Sequence edits in a minibinder against a Thalassiosira oceanica protein

The starting design was a 63-residue minibinder with three helices, modelled against a cyclic nucleotide-binding domain-containing protein from Thalassiosira oceanica. Its third helix lay across a largely hydrophobic, helical surface of the target, with its N-terminal loop resting nearby. All structures and outcomes here are predictions about the interface, untested by experiment.

Target sequence: MIQKRVSKGDAEAINHLAGQYFKGYLGLTKDIPRAIELWIEAAELGSVEAHYNLGFIYSVEEDKPRGIRHWQEAAMKGHVFSRHMLGNSEFNEGNCKLAVQHWMISAKLGCEHSLDNIKKMFIDGEATKAHYAEALRGYGDAVEETTSHQREKAKRLCV

Starting binder: MSKFKTADPEFQKIVDEAMEMAEQGYSMDDILEDHEETYGKDTAFSNGIYIVLVALLEKFEAQ

Co-folded model of the target and the binder:
Amino acid sequence: MIQKRVSKGDAEAINHLAGQYFKGYLGLTKDIPRAIELWIEAAELGSVEAHYNLGFIYSVEEDKPRGIRHWQEAAMKGHVFSRHMLGNSEFNEGNCKLAVQHWMISAKLGCEHSLDNIKKMFIDGEATKAHYAEALRGYGDAVEETTSHQREKAKRLCV
Amino acid sequence: MSKFKTADPEFQKIVDEAMEMAEQGYSMDDILEDHEETYGKDTAFSNGIYIVLVALLEKFEAQ
């Protein structure tokens, strides 16, 4: 019996379709329940973006633990803004140390919003100068790496 | 009825302002169009807010 392999491309295609129903694009009537069903399916198939989107859906539905689990899945797969949202969730629970830990990770991956939140905590006395200095350096390195990659890509496209 | 709270002051401000527009009688479509025109639709930040707005506005209109 041959087990069918699920590709990541299929999962993200389902995620994209869910977004079309959610926004009502391409002649579709908005269908929020169907969009959520498709995001749940896409997430089960490994869609990182579907996990990210569902984190918000469950937060609005006041199922915060389920929303956080979705953001955890996306963050484990490298989704930068999901890591940022985990920091926000810890902060809202009063867990400032854990919030800074999450925001440090996402800032070093290039998330300006996480860097801004660490700066605010430093100004308010809830994070150290060392935290902010490290976040700022890591953010700067991430931005420089992105810019260098774009310059390298542009060089390959030049004839 | 349903509320969304985040640590991001800008994120929270945008959500709160959109819900105020809904209370003033603006349609969901007008509010969502204004959001996309103001903040774009190609960042994780703007897309995350969009999802929250749709979910909250759907609940608001169902009242």

On the binder's third helix, I51 sat among target F22, W39, N53, F56 and I57, while binder A44 and F45 met target F81. Binder residues 4 to 8 ran past target F56, H84, N88 and N92, and the second helix made polar contacts with target Y25 and K30. Each variant was made by editing the parent sequence, meaning the best binder at that point, and was compared with it.

P9→E, in the first helix, was expected to make little difference and was not kept. Proline had rested against target K120, and glutamate preserved that contact while adding a salt bridge. Another bridge appeared between binder K3 and target E62. Such charge pairs may earn little when water competes for both partners.

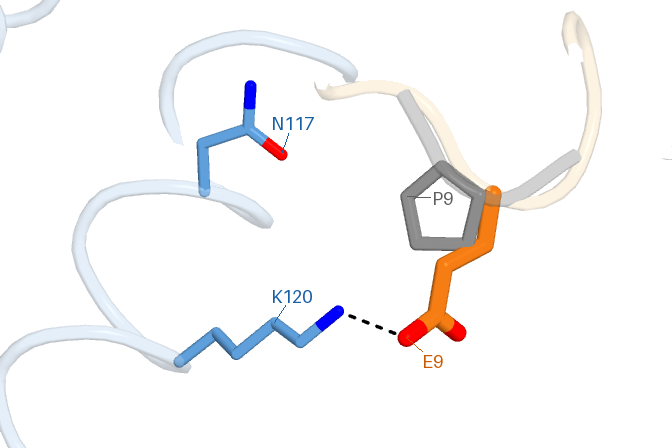
P9→E is shown with the old side chain gray, the new one orange, and target N117 and K120 blue. In every panel, a dashed line is a polar contact in that particular model; some don't hold up in repeat predictions, and the text doesn't count them.

L56→P, in the third helix, was expected to hurt badly. Leucine had lain against target V60, whereas the variant could not be placed reliably on the target. Proline lacks the amide hydrogen needed within a helix, so it probably disturbed the main binding helix.

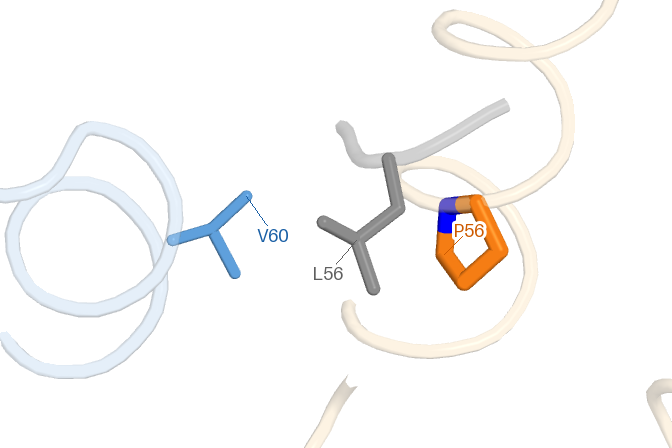
L56→P is shown beside target V60.

G48→M, in the same helix, was expected to do severe harm. Glycine had only grazed target Y52 and F56, and with methionine no dependable binding arrangement emerged. The absence of a side chain may be what let the helix approach so closely.

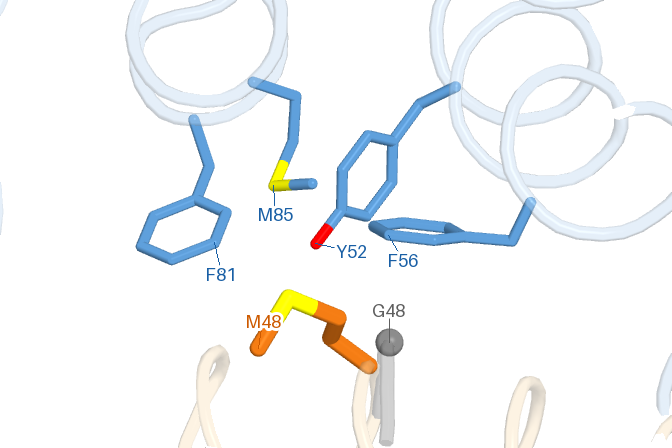
G48→M is shown with target Y52, F56, F81 and M85.

The combination of A7→L, A44→Y, F45→V and I51→R was expected to hurt greatly. Binder A7 had touched target N88, F91 and W103, and the other positions had seated the third helix, but the variant gave no convincing complex. Arginine in the hydrophobic site of binder I51 was a plausible cause, although the edits were not separated.

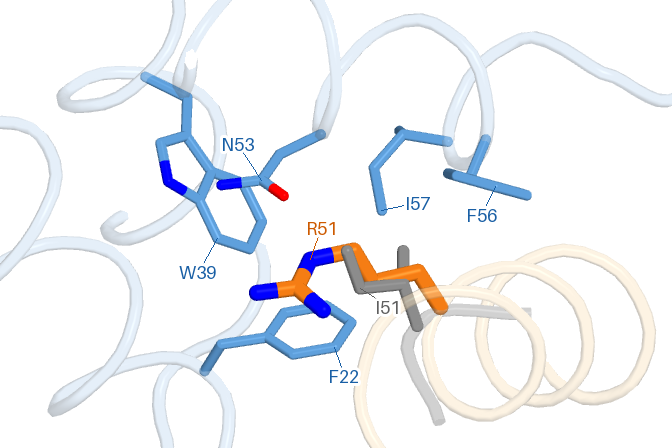
I51→R is shown among target F22, W39, N53, F56 and I57.

K41→T, in the loop before the third helix, was expected to help, and it entered the parent sequence. Lysine had merely brushed target Y25, whereas threonine formed a hydrogen bond with target K23. The gain may reflect both that bond and the removal of a positive charge near a target lysine.

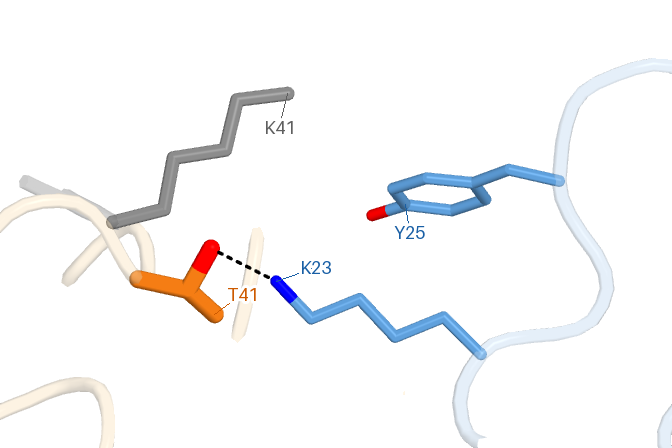
K41→T is shown with target K23 and Y25.

With E36→Q, in the second helix, no real change was expected, and the parent sequence stood. Glutamate and glutamine each formed a hydrogen bond with target Y25, suggesting that the negative charge was dispensable.

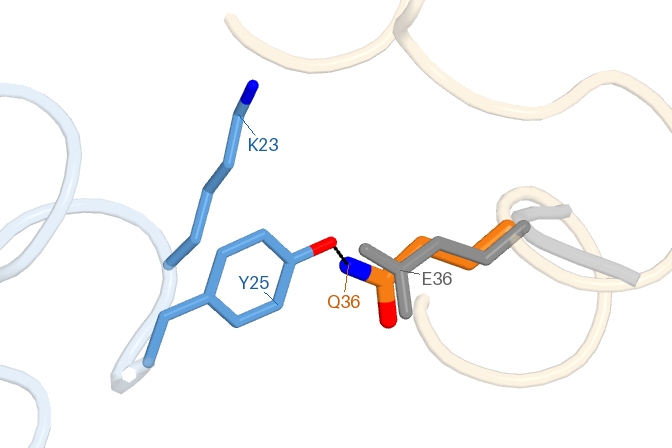
E36→Q is shown near target K23 and Y25.

A55→L, in the third helix, was expected to be neutral and was not adopted. Alanine had contacted target V60, and leucine reached target I57 as well. There was evidently room for a larger side chain, but filling it brought no predicted advantage.

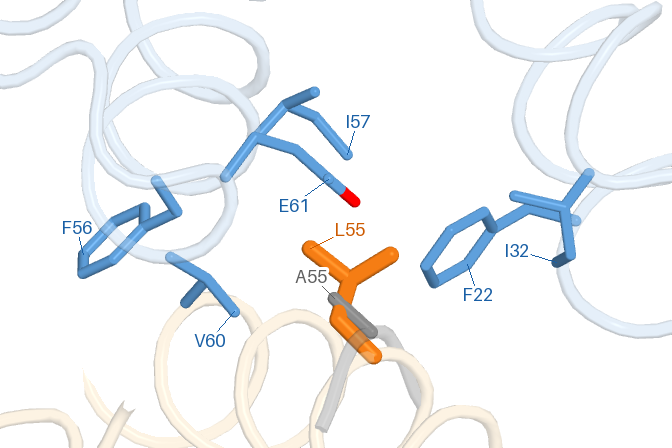
A55→L is shown with target F22, I32, F56, I57, V60 and E61.

F45→N, near the start of the third helix, was expected to hurt severely. Phenylalanine had nestled against target F81 and H113, while asparagine found no lasting partner. Binder A44 also lost its backbone hydrogen bond and packing with target Y52, and binder E36 lost its bond to target Y25. The ring therefore seemed to steady this whole end of the interface.

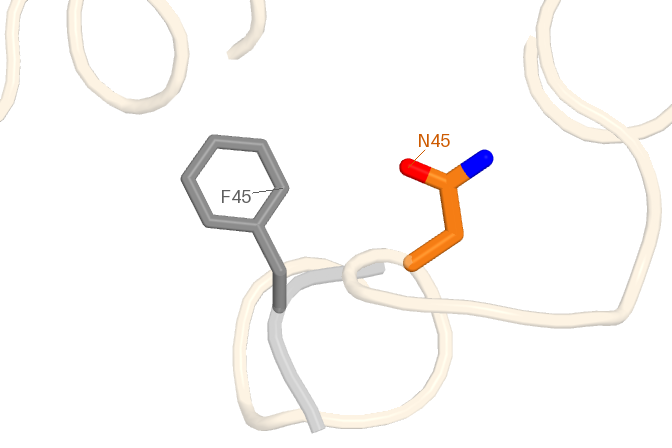
F45→N is shown with the old binder laid onto the new pose and no target residue near enough to draw.

For I51→D, the expected harm was large. Isoleucine had filled the site lined by target F22, W39, N53, F56 and I57, and the aspartate variant had no trustworthy placement. Burying a carboxylate among mostly nonpolar side chains is costly, which would explain why this edit sufficed to upset the model.

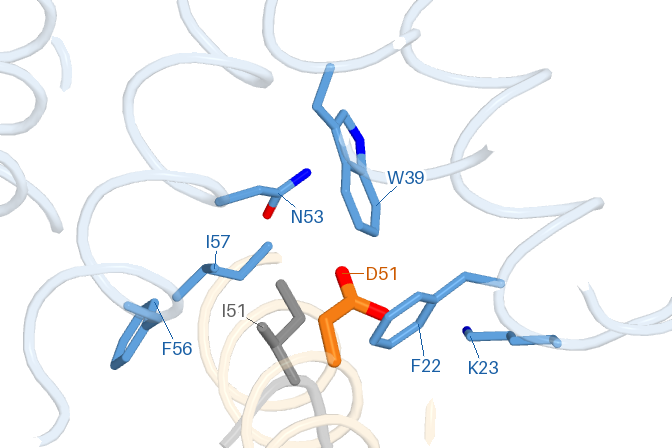
I51→D is shown among target F22, K23, W39, N53, F56 and I57.

F11→Y, in the first helix, was expected to hurt a great deal. Either ring contacted target F56, but binder F4, A7 and D8 lost their packing against target S59, N88 and H84, respectively. The added hydroxyl may have been hard to accommodate without shifting the N-terminal loop.

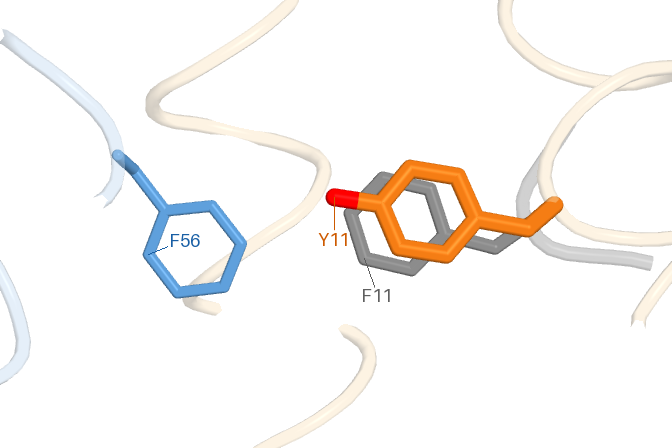
F11→Y is shown against target F56.

F45→L was expected to hurt, though less than asparagine had. Leucine retained the contacts with target F81 and H113, but binder A44 no longer packed against target Y52. An aliphatic side chain appeared to be only a partial substitute for the broad, flat ring.

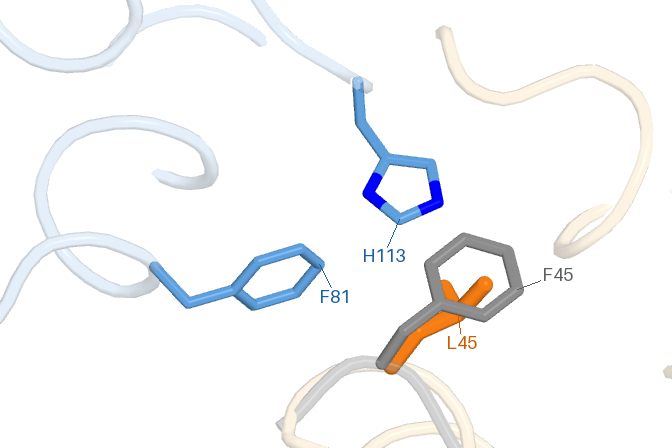
F45→L is shown with target F81 and H113.

Together, F11→Y, F45→H, V54→I and K59→H were expected to hurt heavily. In the parent sequence, binder V54 had touched target F22 and I32, and binder K59 had formed a salt bridge with target E61. The variant's position on the target was uncertain. F11→Y had been damaging alone and could have been enough, leaving the share of the other edits unknown.

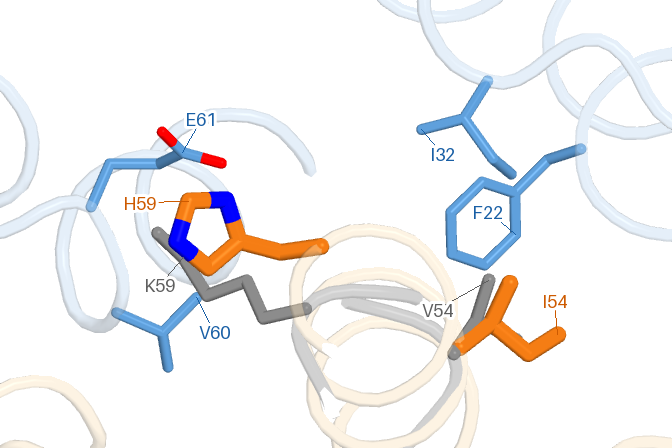
V54→I and K59→H are shown with target F22, I32, V60 and E61.

On its own, F45→H was expected to hurt. Histidine still met target F81 and H113. Farther away, binder D8 lost its hydrogen bonds to target N88 and N117, while the backbone of binder A7 gained one to target N117. Taken with leucine and asparagine, this suggested that the position favored a side chain both aromatic and nonpolar.

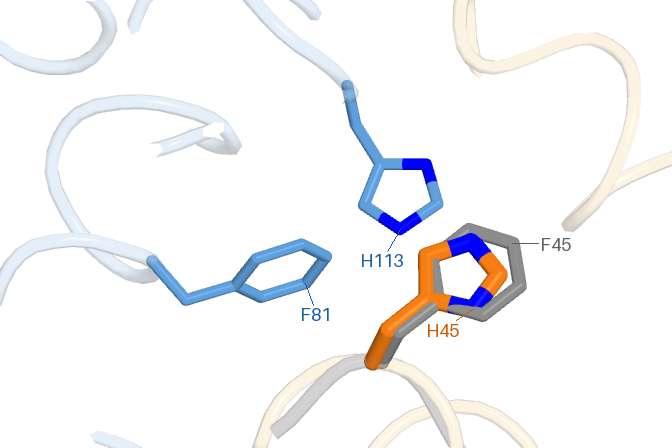
F45→H is shown beside target F81 and H113.

E36→M was expected neither to help nor to hurt, and was set aside. Methionine gave up the hydrogen bond to target Y25 and only skimmed that residue, so the bond itself seemed to contribute little.

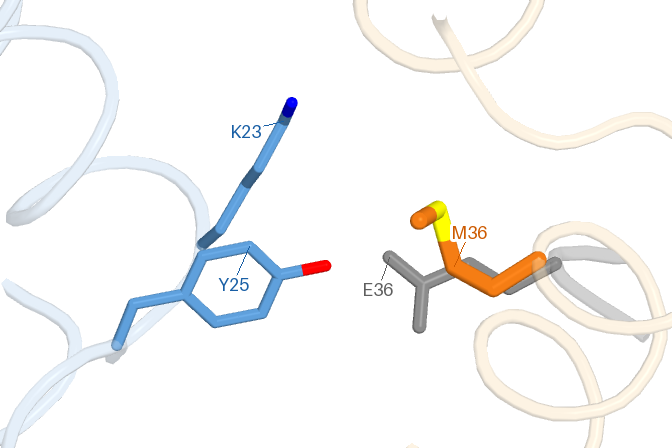
E36→M is shown with target K23 and Y25.

A variant carrying S2→P, A44→P, N47→Q and E58→K was expected to help, and it became the parent sequence, with K41→T retained. Binder position 2 had no stable target contact before or after. Proline at 44 kept alanine's backbone hydrogen bond to target Y52 and its packing against target Y52 and F81. At binder position 47, a hydrogen bond to target N53 gave way to one with target K23, and lysine at 58 leaned on target I32 as glutamate had. Proline is often comfortable at the start of a helix and may have stiffened this one, but no single edit could be credited.

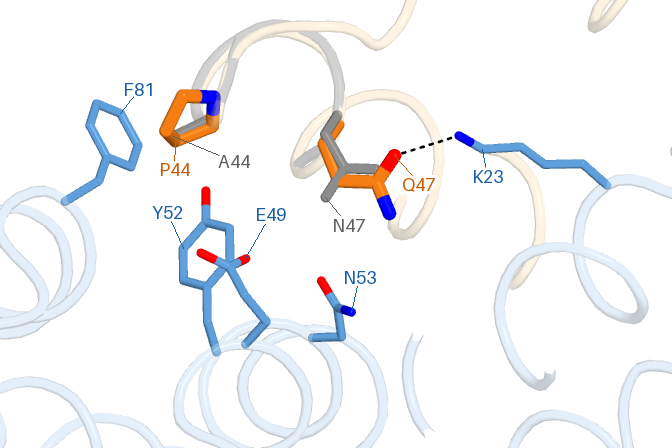
A44→P and N47→Q are shown with target K23, E49, Y52, N53 and F81.

In this new background, A55→L was expected to leave matters much as they were. Leucine added target F22 and I57 to the existing contact with target V60. Binder F4 gained contact with target V60 as binder L56 lost it, and the bond from binder E36 to target Y25 disappeared. These shifts may have offset one another, and alanine stayed.

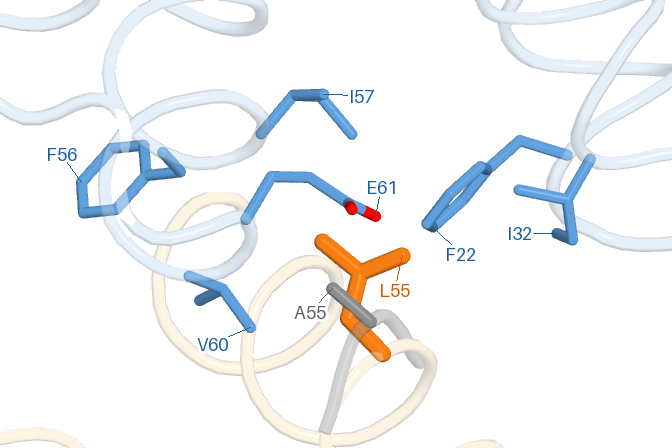
A55→L is shown among target F22, I32, F56, I57, V60 and E61.

H35→F, E36→K, Q47→L and A55→L were jointly expected to have little effect, and none was carried forward. Binder position 35 made no steady contact in either form. Binder positions 36 and 47 lost their hydrogen bonds to target Y25 and K23, respectively, while leucine at 55 reached target I57 and binder L56 left target V60. Neither hydrogen bond appeared essential, although compensation among the edits was possible.

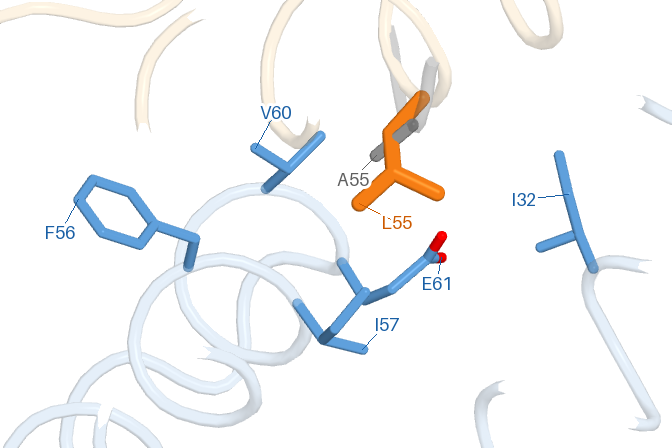
A55→L is shown with target I32, F56, I57, V60 and E61.

E36→K alone was expected to be about neutral, so glutamate remained. Lysine replaced the hydrogen bond and packing at target Y25 with a glancing contact, and binder D29 gained a salt bridge with target K30. Even charge reversal thus seemed tolerable here.

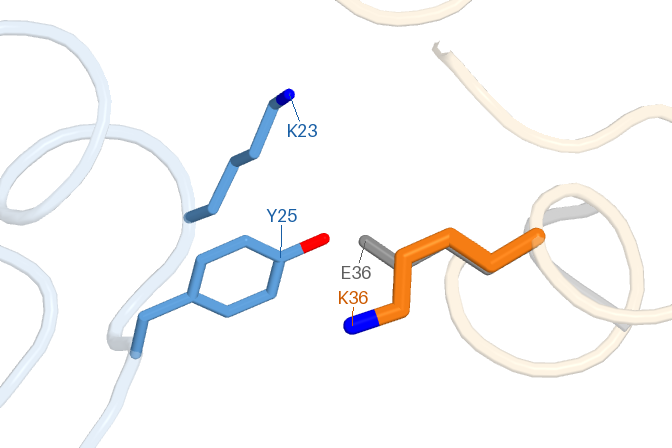
E36→K is shown near target K23 and Y25.

Combining A7→P, L32→Y, L56→Y and K59→R was expected to hurt sharply. Binder A7 had fitted against target N88, F91 and W103, binder L32 had just reached target K30, and binder L56 had rested on target V60. Binder K59 had bonded to the backbone of target V60 and paired with target E62. No credible complex was obtained after the edits. A constrained loop or crowding by tyrosine might be responsible, but the contacts could not settle the cause.

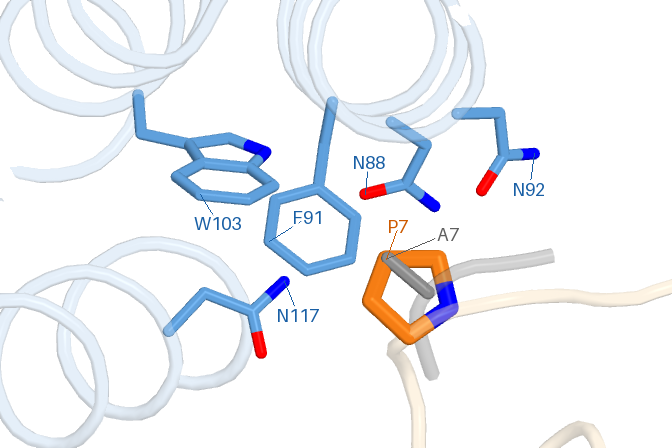
A7→P is shown with target N88, F91, N92, W103 and N117.

The best design overall carried S2→P, K41→T, A44→P, N47→Q and E58→K. Relative to the start, these edits together were expected to help greatly, and the interface was predicted with confidence.

Final binder: MPKFKTADPEFQKIVDEAMEMAEQGYSMDDILEDHEETYGTDTPFSQGIYIVLVALLKKFEAQ

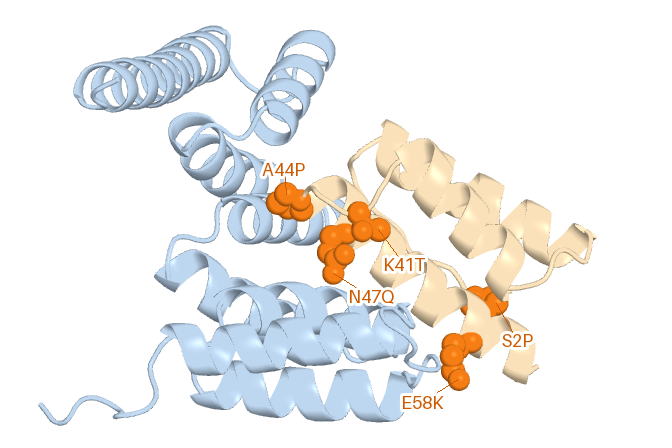
The final complex is shown with the target pale blue, the binder pale orange, and side chains that differ from the start as orange spheres.

For this target, the predictions favored an unbroken third helix with a hydrophobic face. Binder I51 supplied a nonpolar side chain to the site around target F22, W39 and F56, flanked by binder Y50, V52, V54 and L56. Phenylalanine was preferred at binder position 45, against target F81 and H113, and at position 11, against target F56, while glycine was preferred to methionine at 48. In the N-terminal loop, binder A7 and D8 provided packing and hydrogen bonds around target N88, though neither was edited alone.

At the edge of the interface, the predictions favored threonine over lysine at binder position 41, near target K23, and supported prolines at 2 and 44, glutamine at 47 and lysine at 58 as a group. They were largely indifferent to the residues tried at 36, an added salt bridge at 9 and extra bulk at 55. They argued against charge at 51, proline at 56, a bulky side chain at 48, a ring hydroxyl at 11, and a smaller or more polar replacement for the phenylalanine at 45.